The target was small ribosomal subunit protein uS8 from Prochlorococcus marinus: MANHDPISDMLTRIRNASEKRHQTTRVPASRMSRSIAKVLQQEGFISEISEEGEGVRTHLVLELKYSGKHRHPTIRSMQRVSKPGLRIYKNTRALPKVLGGLGMAIISTSKGVMSDRDARKQGVGGEVLCYVY

The starting design was a 71-residue helical minibinder: SEAERERELRRAAFLARGEGASEEEIERAFQEEVEEVKRLAREGRLSEEEAEEVEVSLFELWVELMTAASQ

In silico complex, binder last:
């Protein structure tokens, strides 16, 4: 039986929807998925977050972004870093600049889920959940 | 194809410099390889879509190399 990794599932759904140029994609709502979605919105990778459904069947509806006349996806790639069998932690000084700052890392910290940029501003490190490009 | 060959060349060059390297050297190598891909696109040797595919492949390798360097 494969390990459950809802973060990987979320990232896969977003990547697939972006490749197909869908306007939105749906992911199961959870504390973590809401937090990741908020970071993506704050950093400009998605435009809007809304919720649909009831109780445990609530889903986030993420509005994807495209640019230019060929509708290039704003999210080009997402890579899961920490996995259930291998957690990756970095202190503040070890946080990388993704692609010279054009991308980001999403970090789970004691002060919440945030971008690598915000983690550096607050002087915290944490678990690297994913890189976004 | 030309794009597939170029992807392998850029990945091999990046790996050759980045394997076992410091985070600083990995970042420097990455920037130089991405700039080469952008140059090929400006010269019309790769389409815009092909260049993006190579850049995404380099990003995936960057993630692996940076993860290894932090352990």
């Amino acid at each position: 039986m494969a390990n459950h990794d809802p973060i990987s599932d979320m990232l896969t759904r977003i990547r697939n929807a972006s490749e197909k140029r869908h306007q939105t994609t749906r992911v199961p709502a959870s504390r973590m998925s809401r937090s990741i979605a908020k970071v993506l919105q704050q950093e400009g990778f998605i435009s809007e977050i809304s919720e649909e459904g009831e109780g445990v069947r609530t889903h986030l509806v993420l509005e994807l972004k495209y640019s230019g006349k060929h509708r290039h996806p704003t999210i080009r790639s997402m890579q899961r870093v920490s996995k259930p069998g291998l957690r990756i932690y970095k202190n503040t000084r070890a946080l990388p600049k993704v692609l010279g700052g054009l991308g980001m890392a999403i970090i789970s910290t004691s002060k919440g889920v945030m971008s690598d940029r915000d983690a550096r501003k607050q002087g915290v490190g944490g678990e690297v959940l994913c890189y976004v490009y | 194809s030309e794009a597939e060959r170029e992807r392998e060349l850029r990945r091999a060059a990046f790996l050759a410099r980045g394997e076992g390297a410091s985070e600083e050297e990995i970042e420097r190598a990455f920037q130089e390889e991405v700039e080469e891909v952008k140059r090929l696109a400006r010269e019309g040797r790769l389409s815009e879509e092909e260049a993006e595919e190579v850049e995404v492949s380099l990003f995936e390798l960057w993630v692996e190399l940076m993860t290894a360097a932090s352990q």

The site on the target centred on strands carrying R76 to R80, I88, K90 and Y131 to Y133. Surrounding loops supplied H70, H72, K97 and the hydrophobic V81, L86, V98 and L99. Nothing was tested in the lab: all structures and effects on binding were computed predictions.

Each design was built on the best one so far, the baseline, and compared with it.

## Design 1: F30V

F30V shrank an aromatic side chain in binder helix 2. The starting binder could not be placed reliably on the target, so none of its residues had known partners. With F30V in place, predicted binding was about the same as for the baseline. Placement stayed uncertain, and the mutation was not kept.

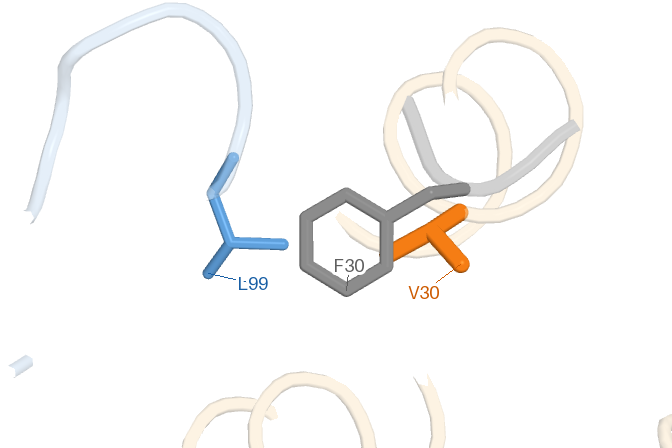
F30V near target L99, with the old side chain gray, the new one orange and target residues blue. These views use one predicted model apiece and draw its polar contacts as dashes; the discussion ignores those that don't recur across predictions.

## Design 2: E52Y+F59A+Q71R

In helix 3, E52Y replaced an acid with a ring and F59A removed a ring, while Q71R added positive charge at the binder's tail. The predicted outcome for target engagement was a loss. No dependable pose emerged, and no single mutation could be blamed.

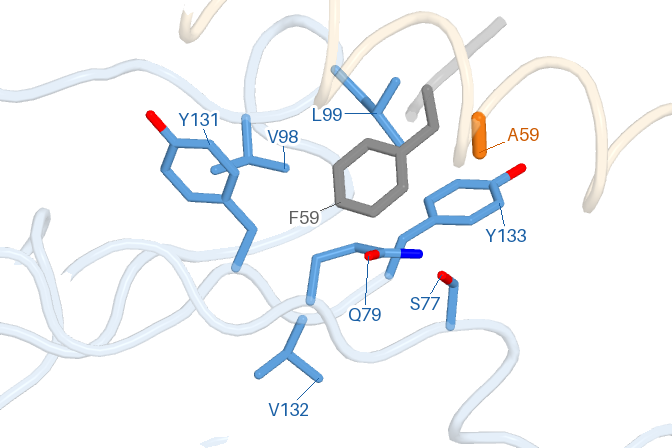
F59A with target S77, Q79, Y131 and Y133.

## Design 3: V56F

V56F put a bulky ring in place of a small branched side chain on helix 3. Against the target, it made for a worse predicted binder. The ring may have been too large, though there were no trustworthy contacts to confirm that.

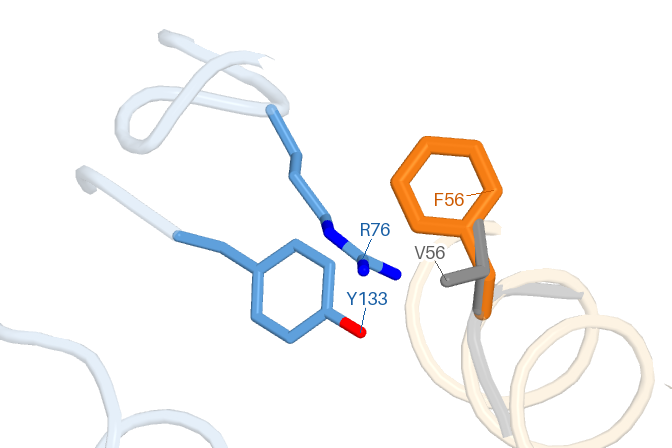
V56F near target R76 and Y133, with the old binder laid onto the new pose.

## Design 4: F30L+F59V+E60V

These mutations turned two binder rings and an acid into aliphatic side chains. With all three in place, modelled binding was weaker than for the baseline. The complex remained unresolved, as did the cause.

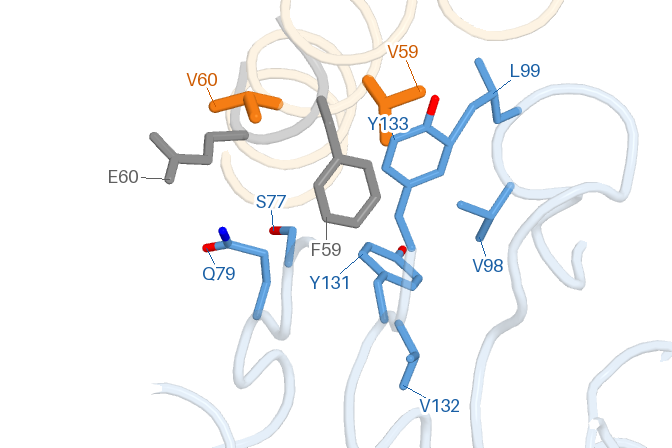
F59V+E60V with target S77, Q79, Y131 and Y133.

## Design 5: F59Y

F59Y added just a hydroxyl to the binder's ring. The computed result was a loss of engagement. No clear pose explained it, but burying a hydroxyl without a hydrogen-bond partner is generally costly.

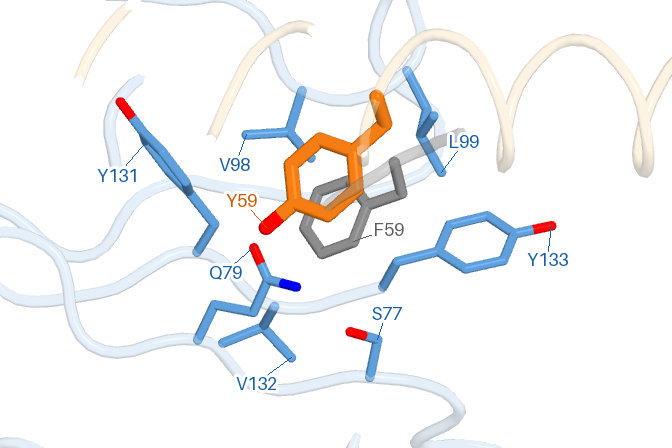
F59Y beside target Q79, V98, Y131 and Y133.

## Design 6: F59W

F59W enlarged the same ring to an indole. This made for a poorer binder in the prediction. Docking was still ambiguous, but aromatic character alone was apparently not enough here.

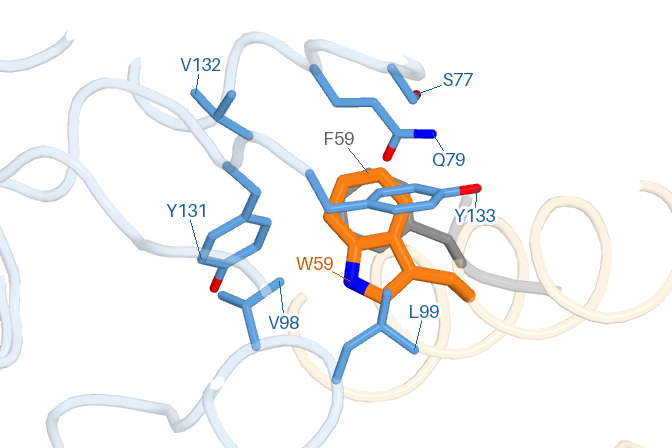
F59W beside target Q79, V98, Y131 and Y133.

## Design 7: A21G

A21G removed a methyl group from the binder loop before helix 2, allowing more backbone freedom. With it in place, expected binding roughly matched the baseline. The binder still had no settled position, and alanine stayed.

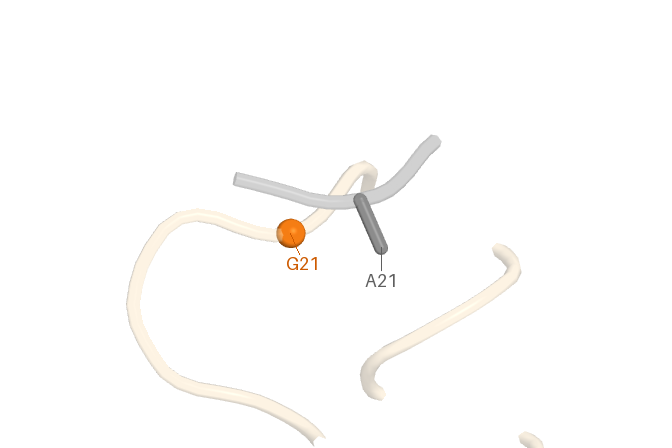
A21G, with no target residue close enough to draw.

## Design 8: E48T+F59I+E60S

Two helix 3 acids became small polar residues, and F59 became a branched isoleucine. The modelled effect on engagement was a loss. Without reliable contacts, the three contributions could not be separated.

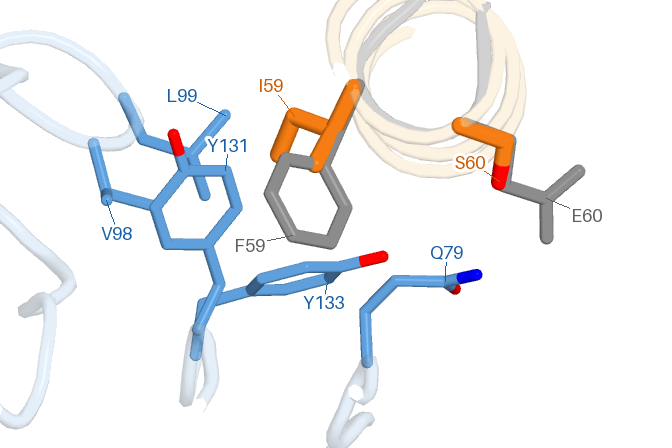
F59I+E60S near target Q79, Y131 and Y133, with the old binder laid onto the new pose.

## Design 9: T67F

T67F swapped a small polar residue near the end of helix 3 for a large hydrophobic one. It made for a weaker predicted binder. The pose was too uncertain to show why.

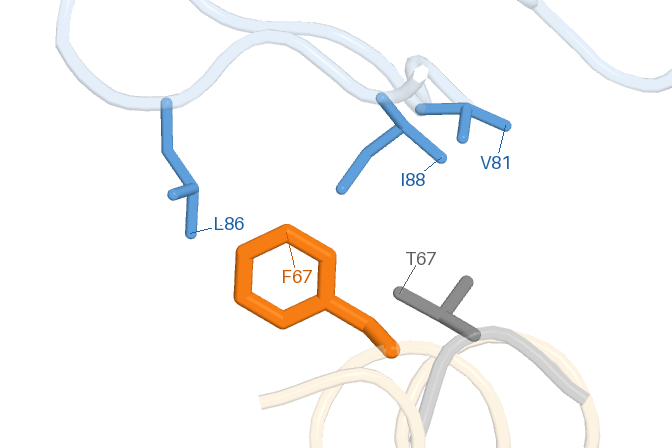
T67F with target V81, L86 and I88.

## Design 10: E52K+E55Y+F59L

Along helix 3, E52K reversed a charge, E55Y traded an acid for a ring, and F59L traded a ring for an aliphatic chain. With these in place, computed binding fell below the baseline. No credible pose pointed to a cause.

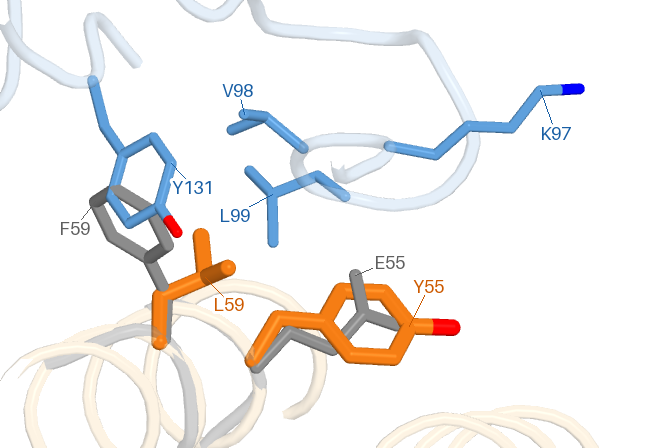
E55Y+F59L near target K97, V98, L99 and Y131, with the old binder laid onto the new pose.

## Design 11: F59K

F59K replaced the binder's ring with a flexible, positively charged chain. The predicted outcome was a loss of engagement, again without a defined pose. Together with the tyrosine and tryptophan results, this suggested a preference for phenylalanine's size and nonpolar surface. The starting sequence remained the baseline.

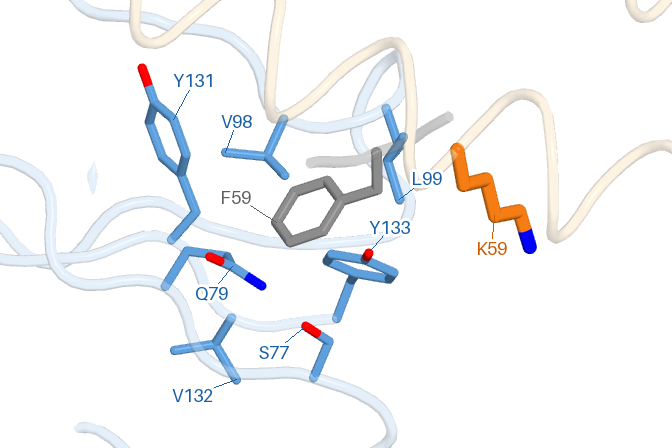
F59K with target S77, Q79, Y131 and Y133.

## Design 12: Q31V+E52Y+V56I

Q31V made helix 2 more hydrophobic, while E52Y and V56I added a ring and an extra carbon one turn apart on helix 3. None of the old residues had assignable contacts. Together, the mutations made for a better predicted binder, which became the baseline.

A pose could now be read. Binder Y52 lay against target H72 and R76, binder I56 also met R76, and binder V31 just grazed target L99. Packing around the long arginine side chain may have anchored helix 3, although no mutation was tested alone.

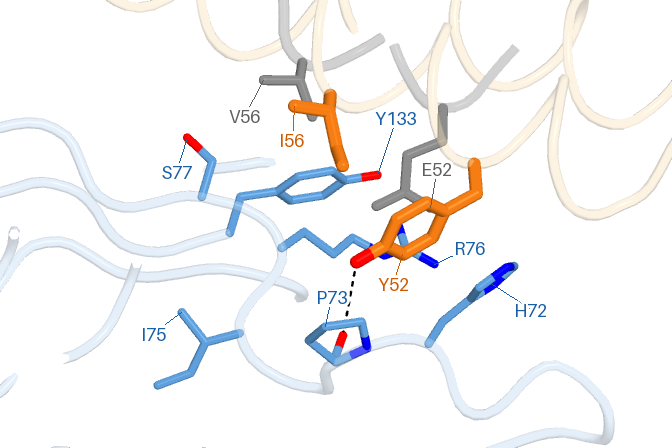
E52Y+V56I with target H72, P73, R76 and Y133.

## Design 13: Y52L

Y52L removed the ring that rested on target H72 and R76. With leucine in place, predicted binding was about level with the baseline, and tyrosine stayed.

L52 kept only the contact with R76. Binder E48 also left target H70, while binder F59 reached target V132. These shifts may have cancelled out, and a ring seemed optional at position 52.

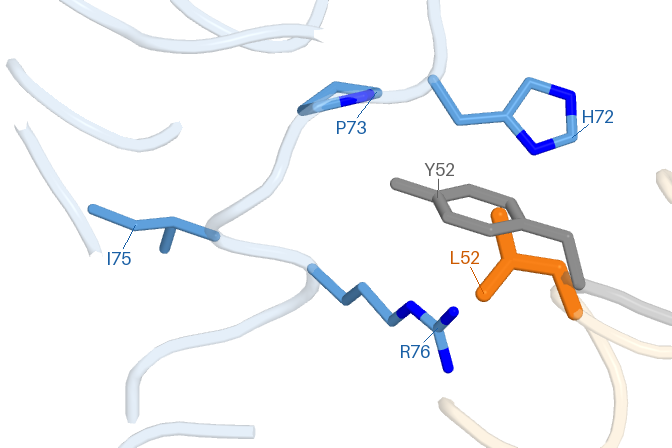
Y52L with target H72, P73, I75 and R76.

## Design 14: F59L

F59L changed the binder residue nestled among target S77, Q79, Y131 and Y133. The outcome for modelled engagement was a large loss. The binder no longer had a reliable pose, probably because leucine could not reproduce the ring's broad, flat contact across the strands.

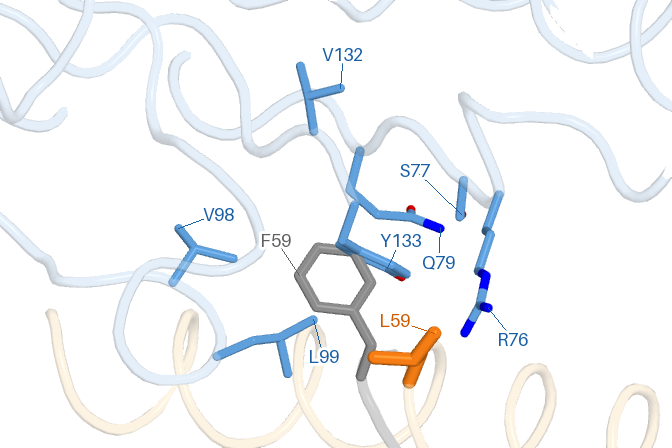
F59L with target S77, Q79, V132 and Y133.

## Design 15: F59V

F59V offered those same four target residues a still shorter side chain. It made for a worse predicted binder, though by less than leucine. The pose again became uncertain, consistent with a need for the ring, but no contacts explained why valine cost less.

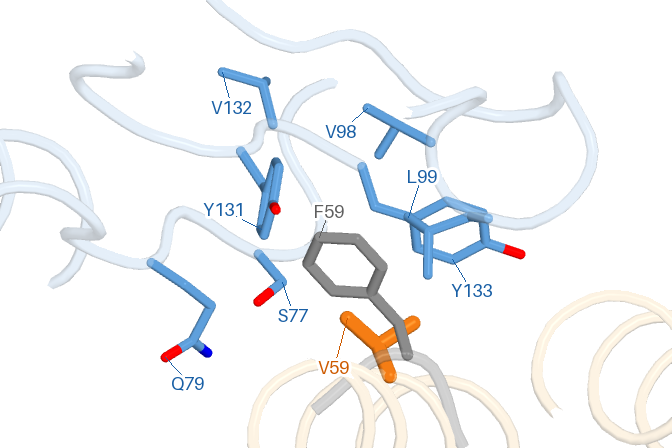
F59V with target S77, Q79, Y131 and Y133.

## Design 16: E27F+F30Y+V63R

Before these mutations, binder E27 touched target K97, binder F30 touched target L99, and binder V63 sat against target Q79 and Y131. With all three replaced, computed binding was far weaker than for the baseline.

No dependable pose survived. Losing an acid beside lysine, adding a hydroxyl beside leucine, or crowding arginine into a valine's space could each have contributed.

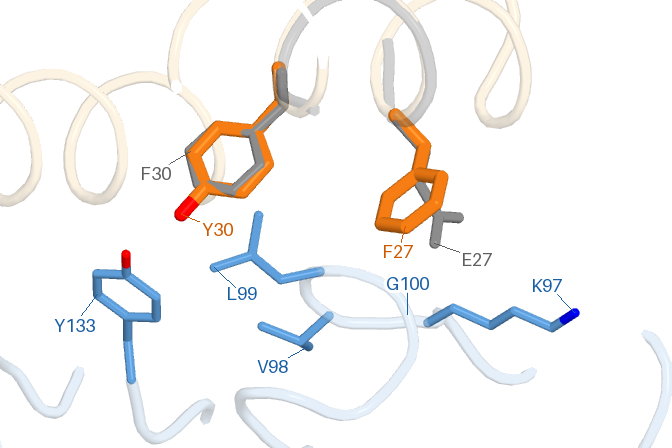
E27F+F30Y near target K97, V98 and L99, with the variant laid onto the earlier design's pose.

## Design 17: T67I

T67I made a branched side chain nonpolar where threonine had no lasting target contact. The predicted outcome for engagement was an improvement, and the mutation joined the baseline.

Binder I67 now packed against target V81. Elsewhere, binder F59 gained target V132, binder E60 hydrogen-bonded to target S77, and binder E48 lost its packing with target H70. Isoleucine plausibly extended the hydrophobic interface. Phenylalanine had fared worse here, so shape may have mattered too, although that was on a different baseline.

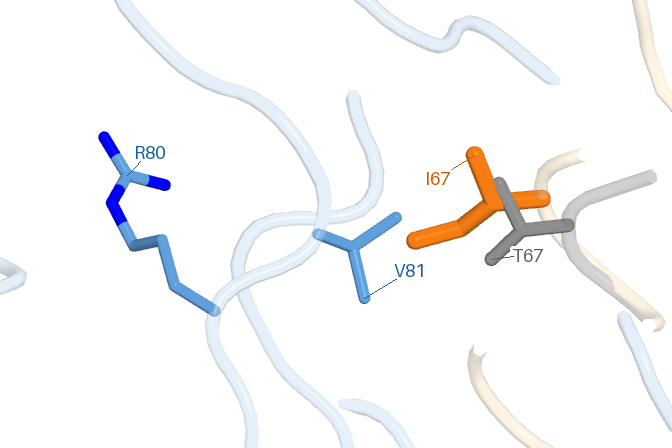
T67I with target R80 and V81.

## Design 18: W62F

W62F trimmed the helix 3 aromatic that lay against target V98 and Y131. It made for a far better predicted binder and was carried forward.

F62 touched the same two residues, and the hydrogen bond from binder E60 to target S77 disappeared, so the contacts did not explain the gain. Perhaps the smaller ring let the helix sit more comfortably.

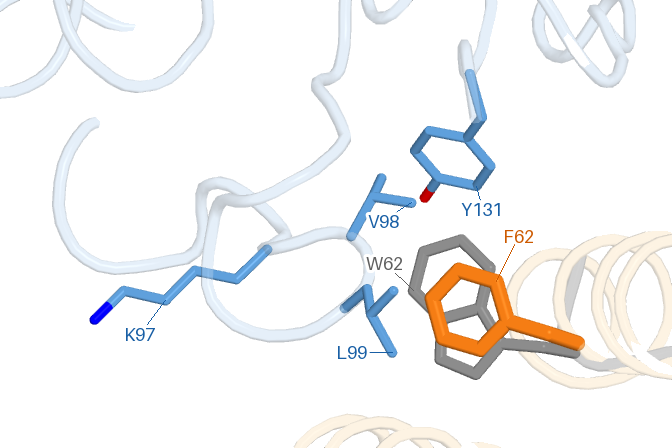
W62F with target K97, V98, L99 and Y131.

## Design 19: L58A

L58A shortened a helix 3 residue with no consistent partner on the target. With it in place, expected binding was about the same as for the baseline. Alanine made no persistent contact either, suggesting that the position lay outside the interface. Leucine was retained.

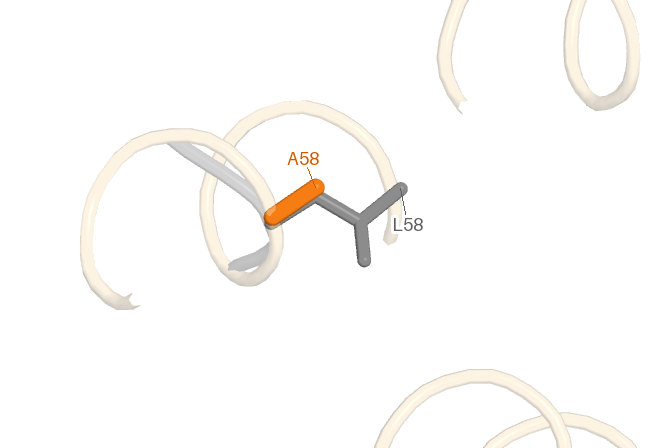
L58A, with no target residue near enough to show.

## What this target wants

The best binder was design 18, carrying Q31V+E52Y+V56I+W62F+T67I: SEAERERELRRAAFLARGEGASEEEIERAFVEEVEEVKRLAREGRLSEEEAYEVEISLFELFVELMIAASQ

Its predicted binding was far better than the start's, and its interface was modelled with confidence.

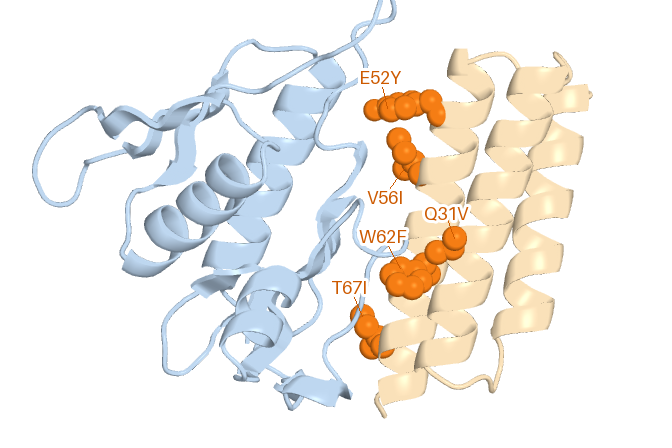
The final complex, with the target pale blue, the binder pale orange and side chains that differ from the start as orange spheres.

The predictions favored a hydrophobic face on binder helix 3, centred on F59, which finally touched target S77, Q79, V98 and Y131 to Y133. Beside it, they preferred phenylalanine to tryptophan at binder position 62, which shared target Y131 with binder V63 and M66. At position 67 they favored isoleucine, against target V81 and I88.

Toward the helix's other end, binder Y52 and I56 covered target R76, with leucine serving about equally at 52. On helix 2, binder F30, V31 and V34 gathered around target L99. Binder acids lined the rim: E23 and E55 formed salt bridges with target K90 and R76 respectively, and E48 and E49 hydrogen-bonded to target H70, though none was tested alone.

Above all, the predictions argued against replacing binder F59, since every design that did so fared worse. They also disfavored phenylalanine at 56 or 67, at least in the starting sequence, and the combination E27F+F30Y+V63R. Nonpolar side chains of the appropriate size appeared to count for more than added bulk.